Editing a minibinder against a PspA-associated domain-containing protein

Target, a PspA-associated domain-containing protein (possibly one domain of it): MIIRIMGEGQFDVENVDQDLLQKYDNQVEDAVNAGNEEAARTALKALHEYVTANGKAVADDYLGSSDVVIPFVDATLAEIAELLTGEGFIPDPA

Starting binder, 63 residues: SEKRRIVARIAEEMAELPLTPDQRANRDQYLLMFERLGAKSERAFPEIVREMLRFVKLARRQQ

Predicted starting complex, target first:
């Protein structure tokens, strides 16, 4: 799975803890659904940090698509909500 | 509408490139990012345009 983080690039998360990745994603969704901007920004930042620290950065000249798009770290509640799918950013396993 | 014209022009440049299917999916993802976020967000719009232009530049170099 490749995640695009706006402003940061693309990251391969195939080898990260998938349950933990989903937990971070769920925290963002829960905060947005609650209308809690502080919690949403905190959760988004945690998701960013997890992906950037544990994922593998994709080369800058890679032109392929991403499976997931995550907004920039300073996104507003409204901007975060525009990219959510009702299952967060990261879809449930098929 | 100015934002939409800018994005449409870049999409036309992308359509002229011999993109692989995965690269075409990436183009479609940028267009979705524009429709979902860039059309309504002054923060997101220039970032999306920058990435689309970068895509065109890199794709042309790889030919």
């Amino acid at each position: 799975m490749i995640i695009r983080i706006m402003g940061e690039g693309q990251f391969d998360v195939e080898n990260v803890d998938q349950d933990l990745l989903q937990k971070y994603d769920n925290q963002v969704e829960d905060a947005v659904n609650a209308g809690n901007e502080e919690a949403a920004r905190t959760a988004l930042k945690a998701l960013h940090e997890y992906v950037t620290a544990n994922g593998k950065a994709v080369a800058d000249d890679y032109l392929g698509s991403s499976d997931v798009v995550i907004p920039f770290v300073d996104a507003t509640l409204a901007e975060i909500a525009e990219l959510l799918t009702g299952e967060g950013f990261i879809p449930d396993p098929a | 509408s100015e934002k939409r014209r800018i994005v449409a022009r870049i999409a036309e440049e992308m359509a002229e490139l011999p993109l692989t299917p995965d690269q075409r999916a990436n183009r479609d993802q940028y267009l979705l990012m524009f429709e979902r976020l860039g059309a309504k967000s002054e923060r997101a719009f220039p970032e999306i345009v920058r990435e689309m232009l970068r895509f065109v530049k890199l794709a042309r170099r790889q030919q």

The binder meets the target through its second and third helices and the loop between them. The site includes the target's strand residues R4 and V69, loop residues M6, D60 to S66, F72 and D74, and helical residues E79, E82 and L83. All structures and binding outcomes here are computed, not measured. Each design is made from, and compared with, the current lead, initially the starting binder.

1. Problem: If K40E+A59G goes into the binder, is the modelled complex more or less stable? Solution: Less stable. K40, in helix 2, forms a salt bridge with target E82, whereas E40 finds no lasting partner. Position 59 only grazes target L63 either way, and binder Q29 loses its hydrogen bond to target R4. The charge reversal is a plausible cause, though glycine may also loosen helix 3.

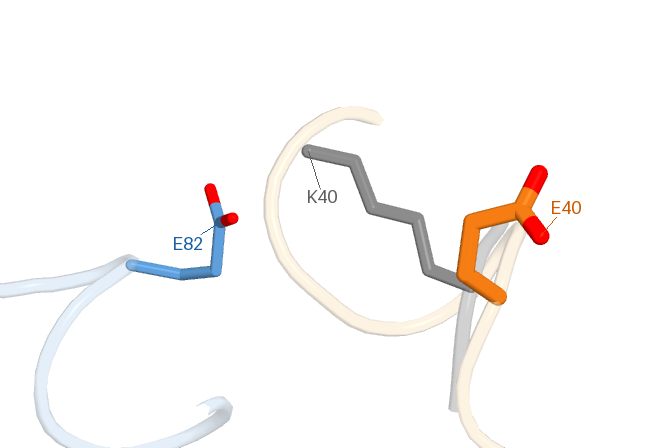
K40E beside target E82, with the old side chain gray, the new one orange and target residues blue. Only one of the repeated predictions is pictured each time, with dashes for its possible hydrogen bonds; the text counts only contacts that most of the models share.

2. Problem: Is M33L+R54K a predicted upgrade? Solution: More of a sidegrade, so the lead stays. In helix 2, M33 touches target R4, M6 and V69, while L33 keeps only V69. In helix 3, K54 trades arginine's backbone hydrogen bond and packing at target D60 for a salt bridge. Target R4 loses its hydrogen bonds to binder N26 and Q29 but pairs with binder E51. Gains and losses may cancel.

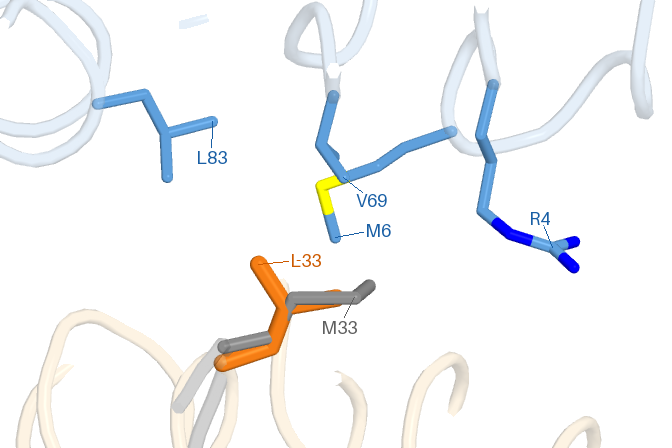
M33L with target R4, M6, V69 and L83.

3. Problem: Does Y30F+R54P do anything to predicted binding? Solution: Yes, it weakens it. F30, in helix 2, still leans on target R4 but lacks the hydroxyl that bonded to it, and P54 lets go of target D60. The partners of R4 shift as in design 2, and binder E51 also bonds to the backbone of target G7. Proline may additionally distort helix 3.

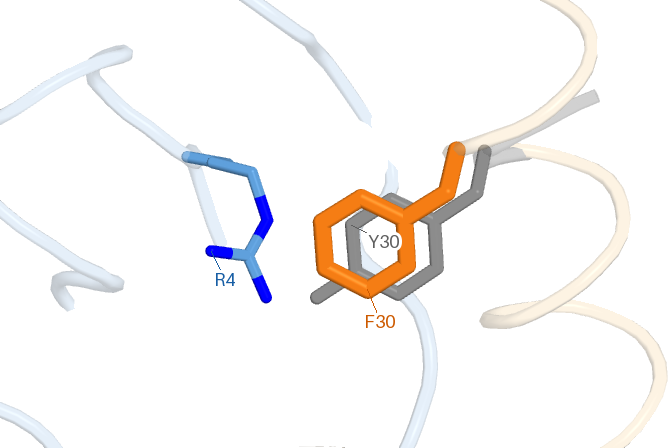
Y30F beside target R4.

4. Problem: Is R36K+I48R a gain or a loss for modelled binding? Solution: A large loss, leaving no reliable placement on the target. R36, in helix 2, only skims target E82, L83 and L84, while I48, in helix 3, rests against target M6. Putting a charge into that hydrophobic contact seems the likelier problem.

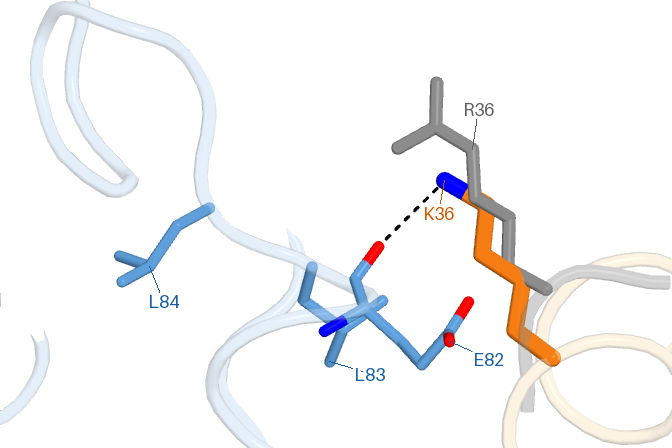
R36K near target E82, L83 and L84.

5. Problem: If the binder carries D22L+Q29S+S41Y, does predicted binding get stronger? Solution: No, it weakens sharply, and the binder's position becomes uncertain. In the lead, helix 2 uses D22 to hydrogen-bond with target Y62 and S65, and Q29 with target R4 and the S66 backbone. Loop residue S41 bonds to target E79. Leucine's side chain cannot hydrogen-bond, serine is short and tyrosine is bulky, so any could contribute.

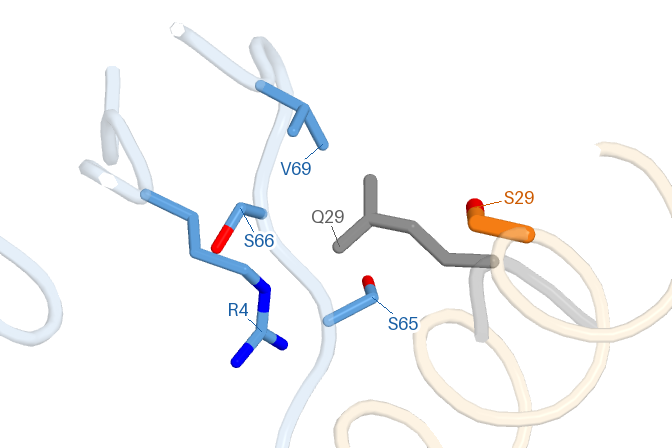
Q29S, laid onto the earlier design's pose, with target R4, S65, S66 and V69.

6. Problem: Is R43Y+F55I likely to help or hurt the interaction? Solution: It is predicted to hurt badly, with no dependable complex emerging. In helix 3, R43 lies against target F72 and pairs with target D74, while F55 covers target L63. Tyrosine cannot form that salt bridge, and isoleucine is smaller than the ring it replaces. Their effects cannot be separated.

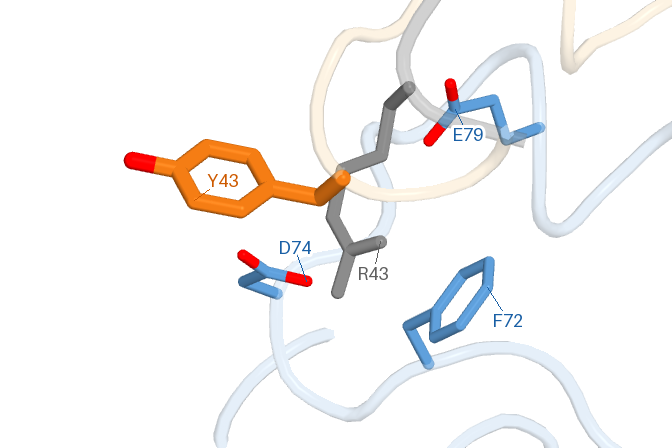
R43Y with target F72, D74 and E79.

7. Problem: With L37F+F55Y, is the modelled complex more or less stable? Solution: Much less stable. L37, in helix 2, nestles against target M6, E79 and L83, and F37 extends this to P71 and F72. Y55 still meets target L63. Yet binder D22, N26 and Q29 lose contacts with target Y62, L63 and R4, respectively. The larger side chains may push helix 2 out of position.

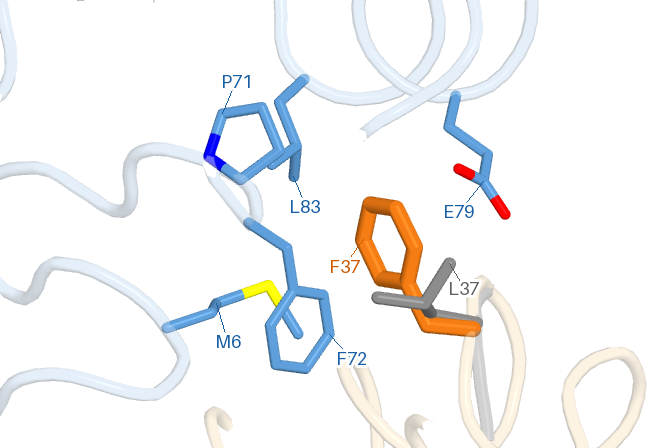
L37F, with the old binder laid onto the new pose, among target M6, P71, F72, E79 and L83.

8. Problem: Is N26I+K40Q a predicted upgrade? Solution: No, a steep downgrade, without a trustworthy bound structure. N26, in helix 2, hydrogen-bonds to target R4 and the backbone of L63 and G64, which isoleucine's side chain cannot do. Q40 gives up the charge that pairs with target E82. Even reversing that charge is milder in design 1, which casts suspicion on N26I.

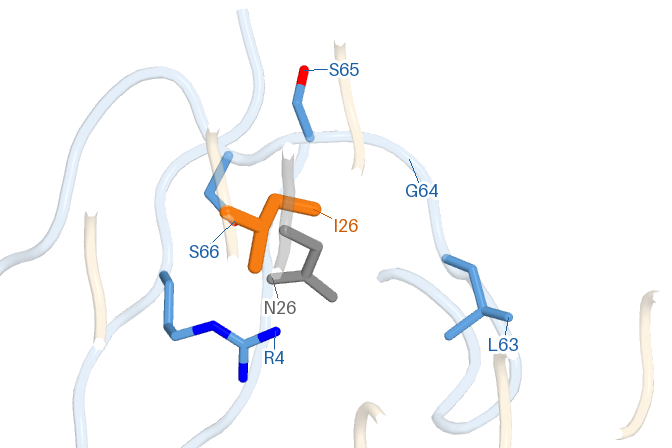
N26I with target R4 and L63 to S66.

9. Problem: Does S41E+A59V change predicted binding at all? Solution: Yes, it weakens it. Serine's hydrogen bond to target E79 gives way to neighboring negative charges, which probably repel, although binder R43 gains a salt bridge with E79. V59 remains marginal to target L63, while binder Q62 loses its hold on target D61 and L63.

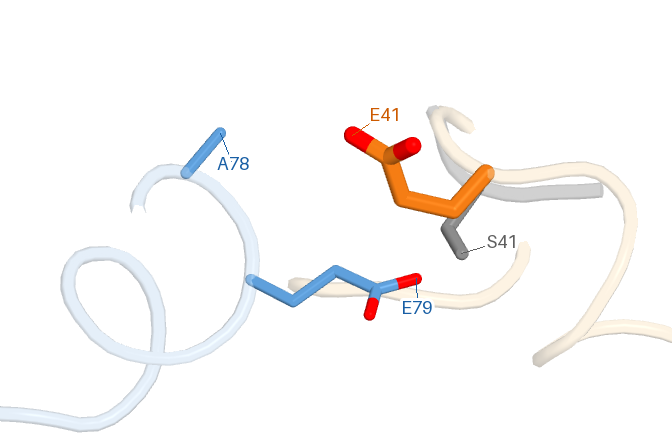
S41E beside target A78 and E79.

10. Problem: Is S41A+A44K+F55V a gain or a loss for modelled binding? Solution: A heavy loss, with no convincing docked arrangement. A41 lacks the hydroxyl for target E79. K44 puts a long, charged chain into helix 3 where alanine just brushes target M6 and F72, and V55 offers target L63 less surface. No single edit can be blamed.

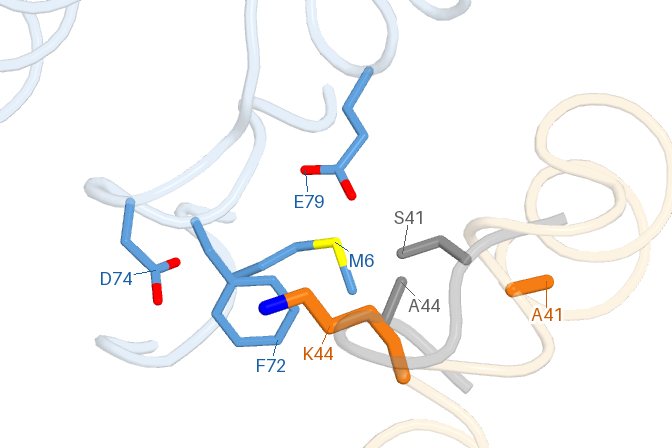
A44K and S41A with target M6, F72, D74 and E79.

11. Problem: If the binder carries D22H+A44K, is binding expected to strengthen? Solution: No, to weaken. H22 keeps only a backbone hydrogen bond with target S65, losing aspartate's contacts with Y62 and G64. K44 lies against target F72 and forms salt bridges with D74 and E79, and binder R36 and L37 gain packing. However, binder S41 loses its bond to E79 and R43 leaves F72. The new contacts apparently do not repay the losses.

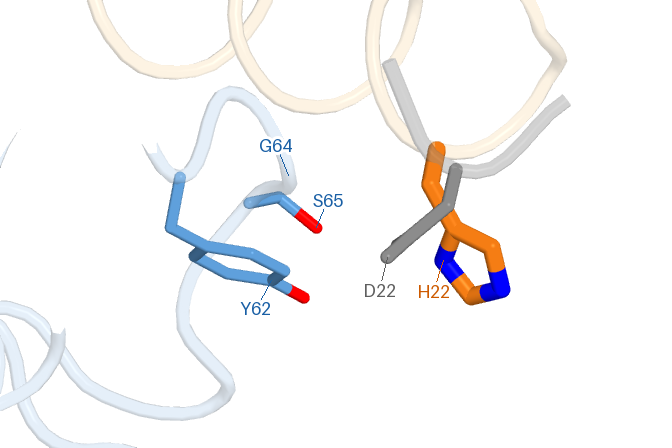
D22H with target Y62, G64 and S65.

12. Problem: Is Q29E+L37I likely to help or hurt the interaction? Solution: It is predicted to help, and this becomes the current lead. E29 turns glutamine's hydrogen bond with target R4 into a salt bridge and adds a hydrogen bond to target S66, keeping the backbone bond and packing. I37 touches the same residues as leucine. The charge pairing is the likelier explanation, though it is not isolated.

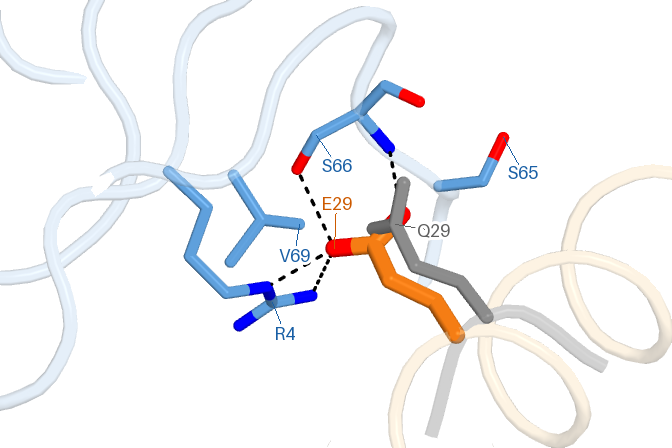
Q29E with target R4, S65, S66 and V69.

13. Problem: With D28A+I37L+P46T, is the modelled complex more or less stable? Solution: More stable, so these edits join E29 in the lead. The restored L37 adds target E82 to its neighbors, while binder A44 and Q62 slip off target F72 and L63. Positions 28 and 46 make no sustained target contact before or after. Alanine may steady helix 2, and removing proline may ease helix 3, but the contacts leave this unsettled.

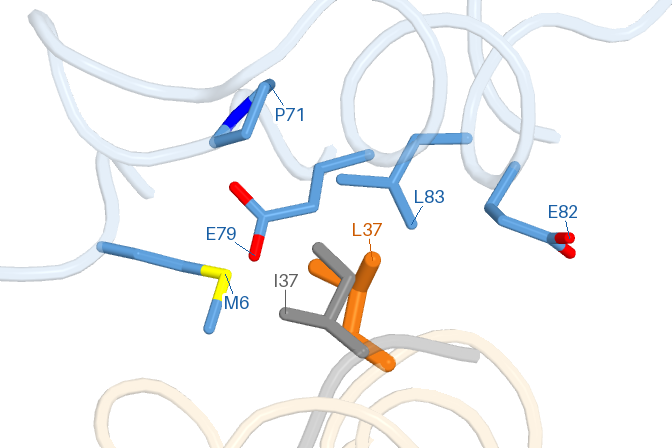
I37L among target M6, P71, E79, E82 and L83.

14. Problem: Is R36L+F55L+Q62F a predicted upgrade? Solution: No, a major downgrade. In the current lead, R36 rests on target L83 and F55 on target L63, and both leucines fall almost out of reach. F62, in helix 3, touches target D61 but loses glutamine's hydrogen bond to its backbone. Binder R54 also loses its packing and salt bridge with target D60, suggesting that helix 3 loosens its grip.

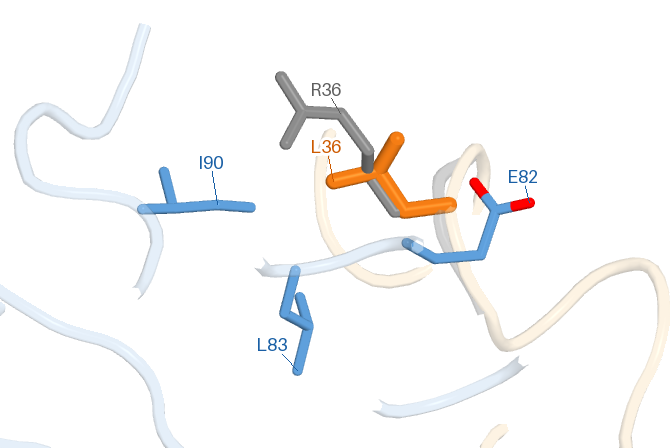
R36L near target E82, L83 and I90.

15. Problem: Does D22E+S41A do anything to predicted binding? Solution: Yes, it weakens it. E22 keeps the charge and a hydrogen bond to target S65 but loses target Y62, G64 and the S65 backbone, suggesting that length matters here. A41 cannot make serine's hydrogen bond and hardly meets target E79.

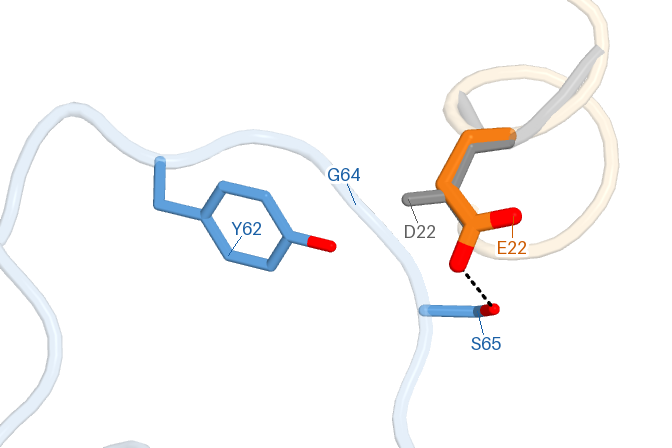
D22E with target Y62, G64 and S65.

16. Problem: Is L32E+L37F a gain or a loss for modelled binding? Solution: A loss. Position 32, in helix 2, has no persistent target partner either way, and F37 keeps leucine's neighbors. However, binder M33 leaves target V69, K40 loses target E82, and S41 loses its bond to target E79. As in design 7, the ring may be displacing other contacts.

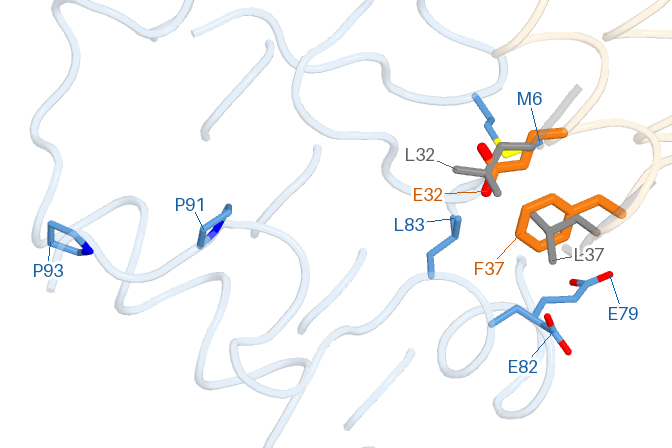
L37F and L32E with target M6, E79, E82, L83, P91 and P93.

17. Problem: If the binder carries E13R+P18N, does predicted binding get stronger? Solution: Yes, and it becomes the lead. Neither position 13, in helix 1, nor position 18, in the following loop, engages the target before or after, so contacts do not explain the gain. A more positive charge might suit this acidic target, or the loop might settle differently.

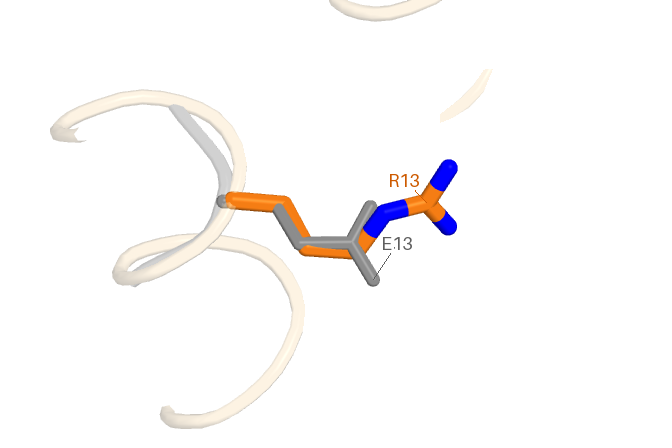
E13R, with no target residue close enough to be drawn.

The best design carries E13R+P18N+D28A+Q29E+P46T and is predicted to bind far better than the start, with a confidently modelled interface.

Final binder: SEKRRIVARIAERMAELNLTPDQRANRAEYLLMFERLGAKSERAFTEIVREMLRFVKLARRQQ

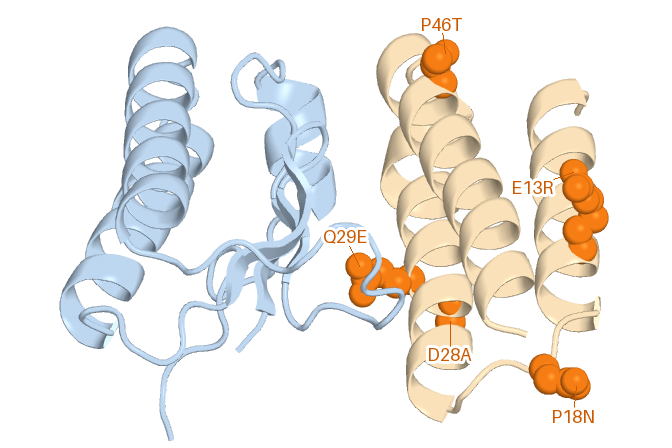
The whole final complex, target pale blue and binder pale orange, with side chains that differ from the start as orange spheres.

What does this target want? Since edits always come in groups, each preference is an inference. The predictions favor short polar side chains, binder D22 and N26, against the target's Y62 to S65 loop, and an acidic E29 with the hydroxyl of Y30 beside target R4. Around target M6, V69 and L83, they favor moderately sized hydrophobic residues: methionine or leucine at binder position 33, leucine or isoleucine at 37, and isoleucine at 48. Target L63 appears to prefer binder F55, since every design replacing it fares far worse.

The target's acidic residues suit positive or hydrogen-bonding partners: binder K40 for E82, S41 for E79, R43 for D74, arginine or lysine at 54 for D60, and Q62 for the D61 backbone. The predictions disfavor designs with acids at binder positions 40 or 41, a ring at 37, a charge at 48, proline at 54 or a replacement for D22. Extra contacts are no guarantee of a predicted gain, and positions away from the interface are worth exploring too.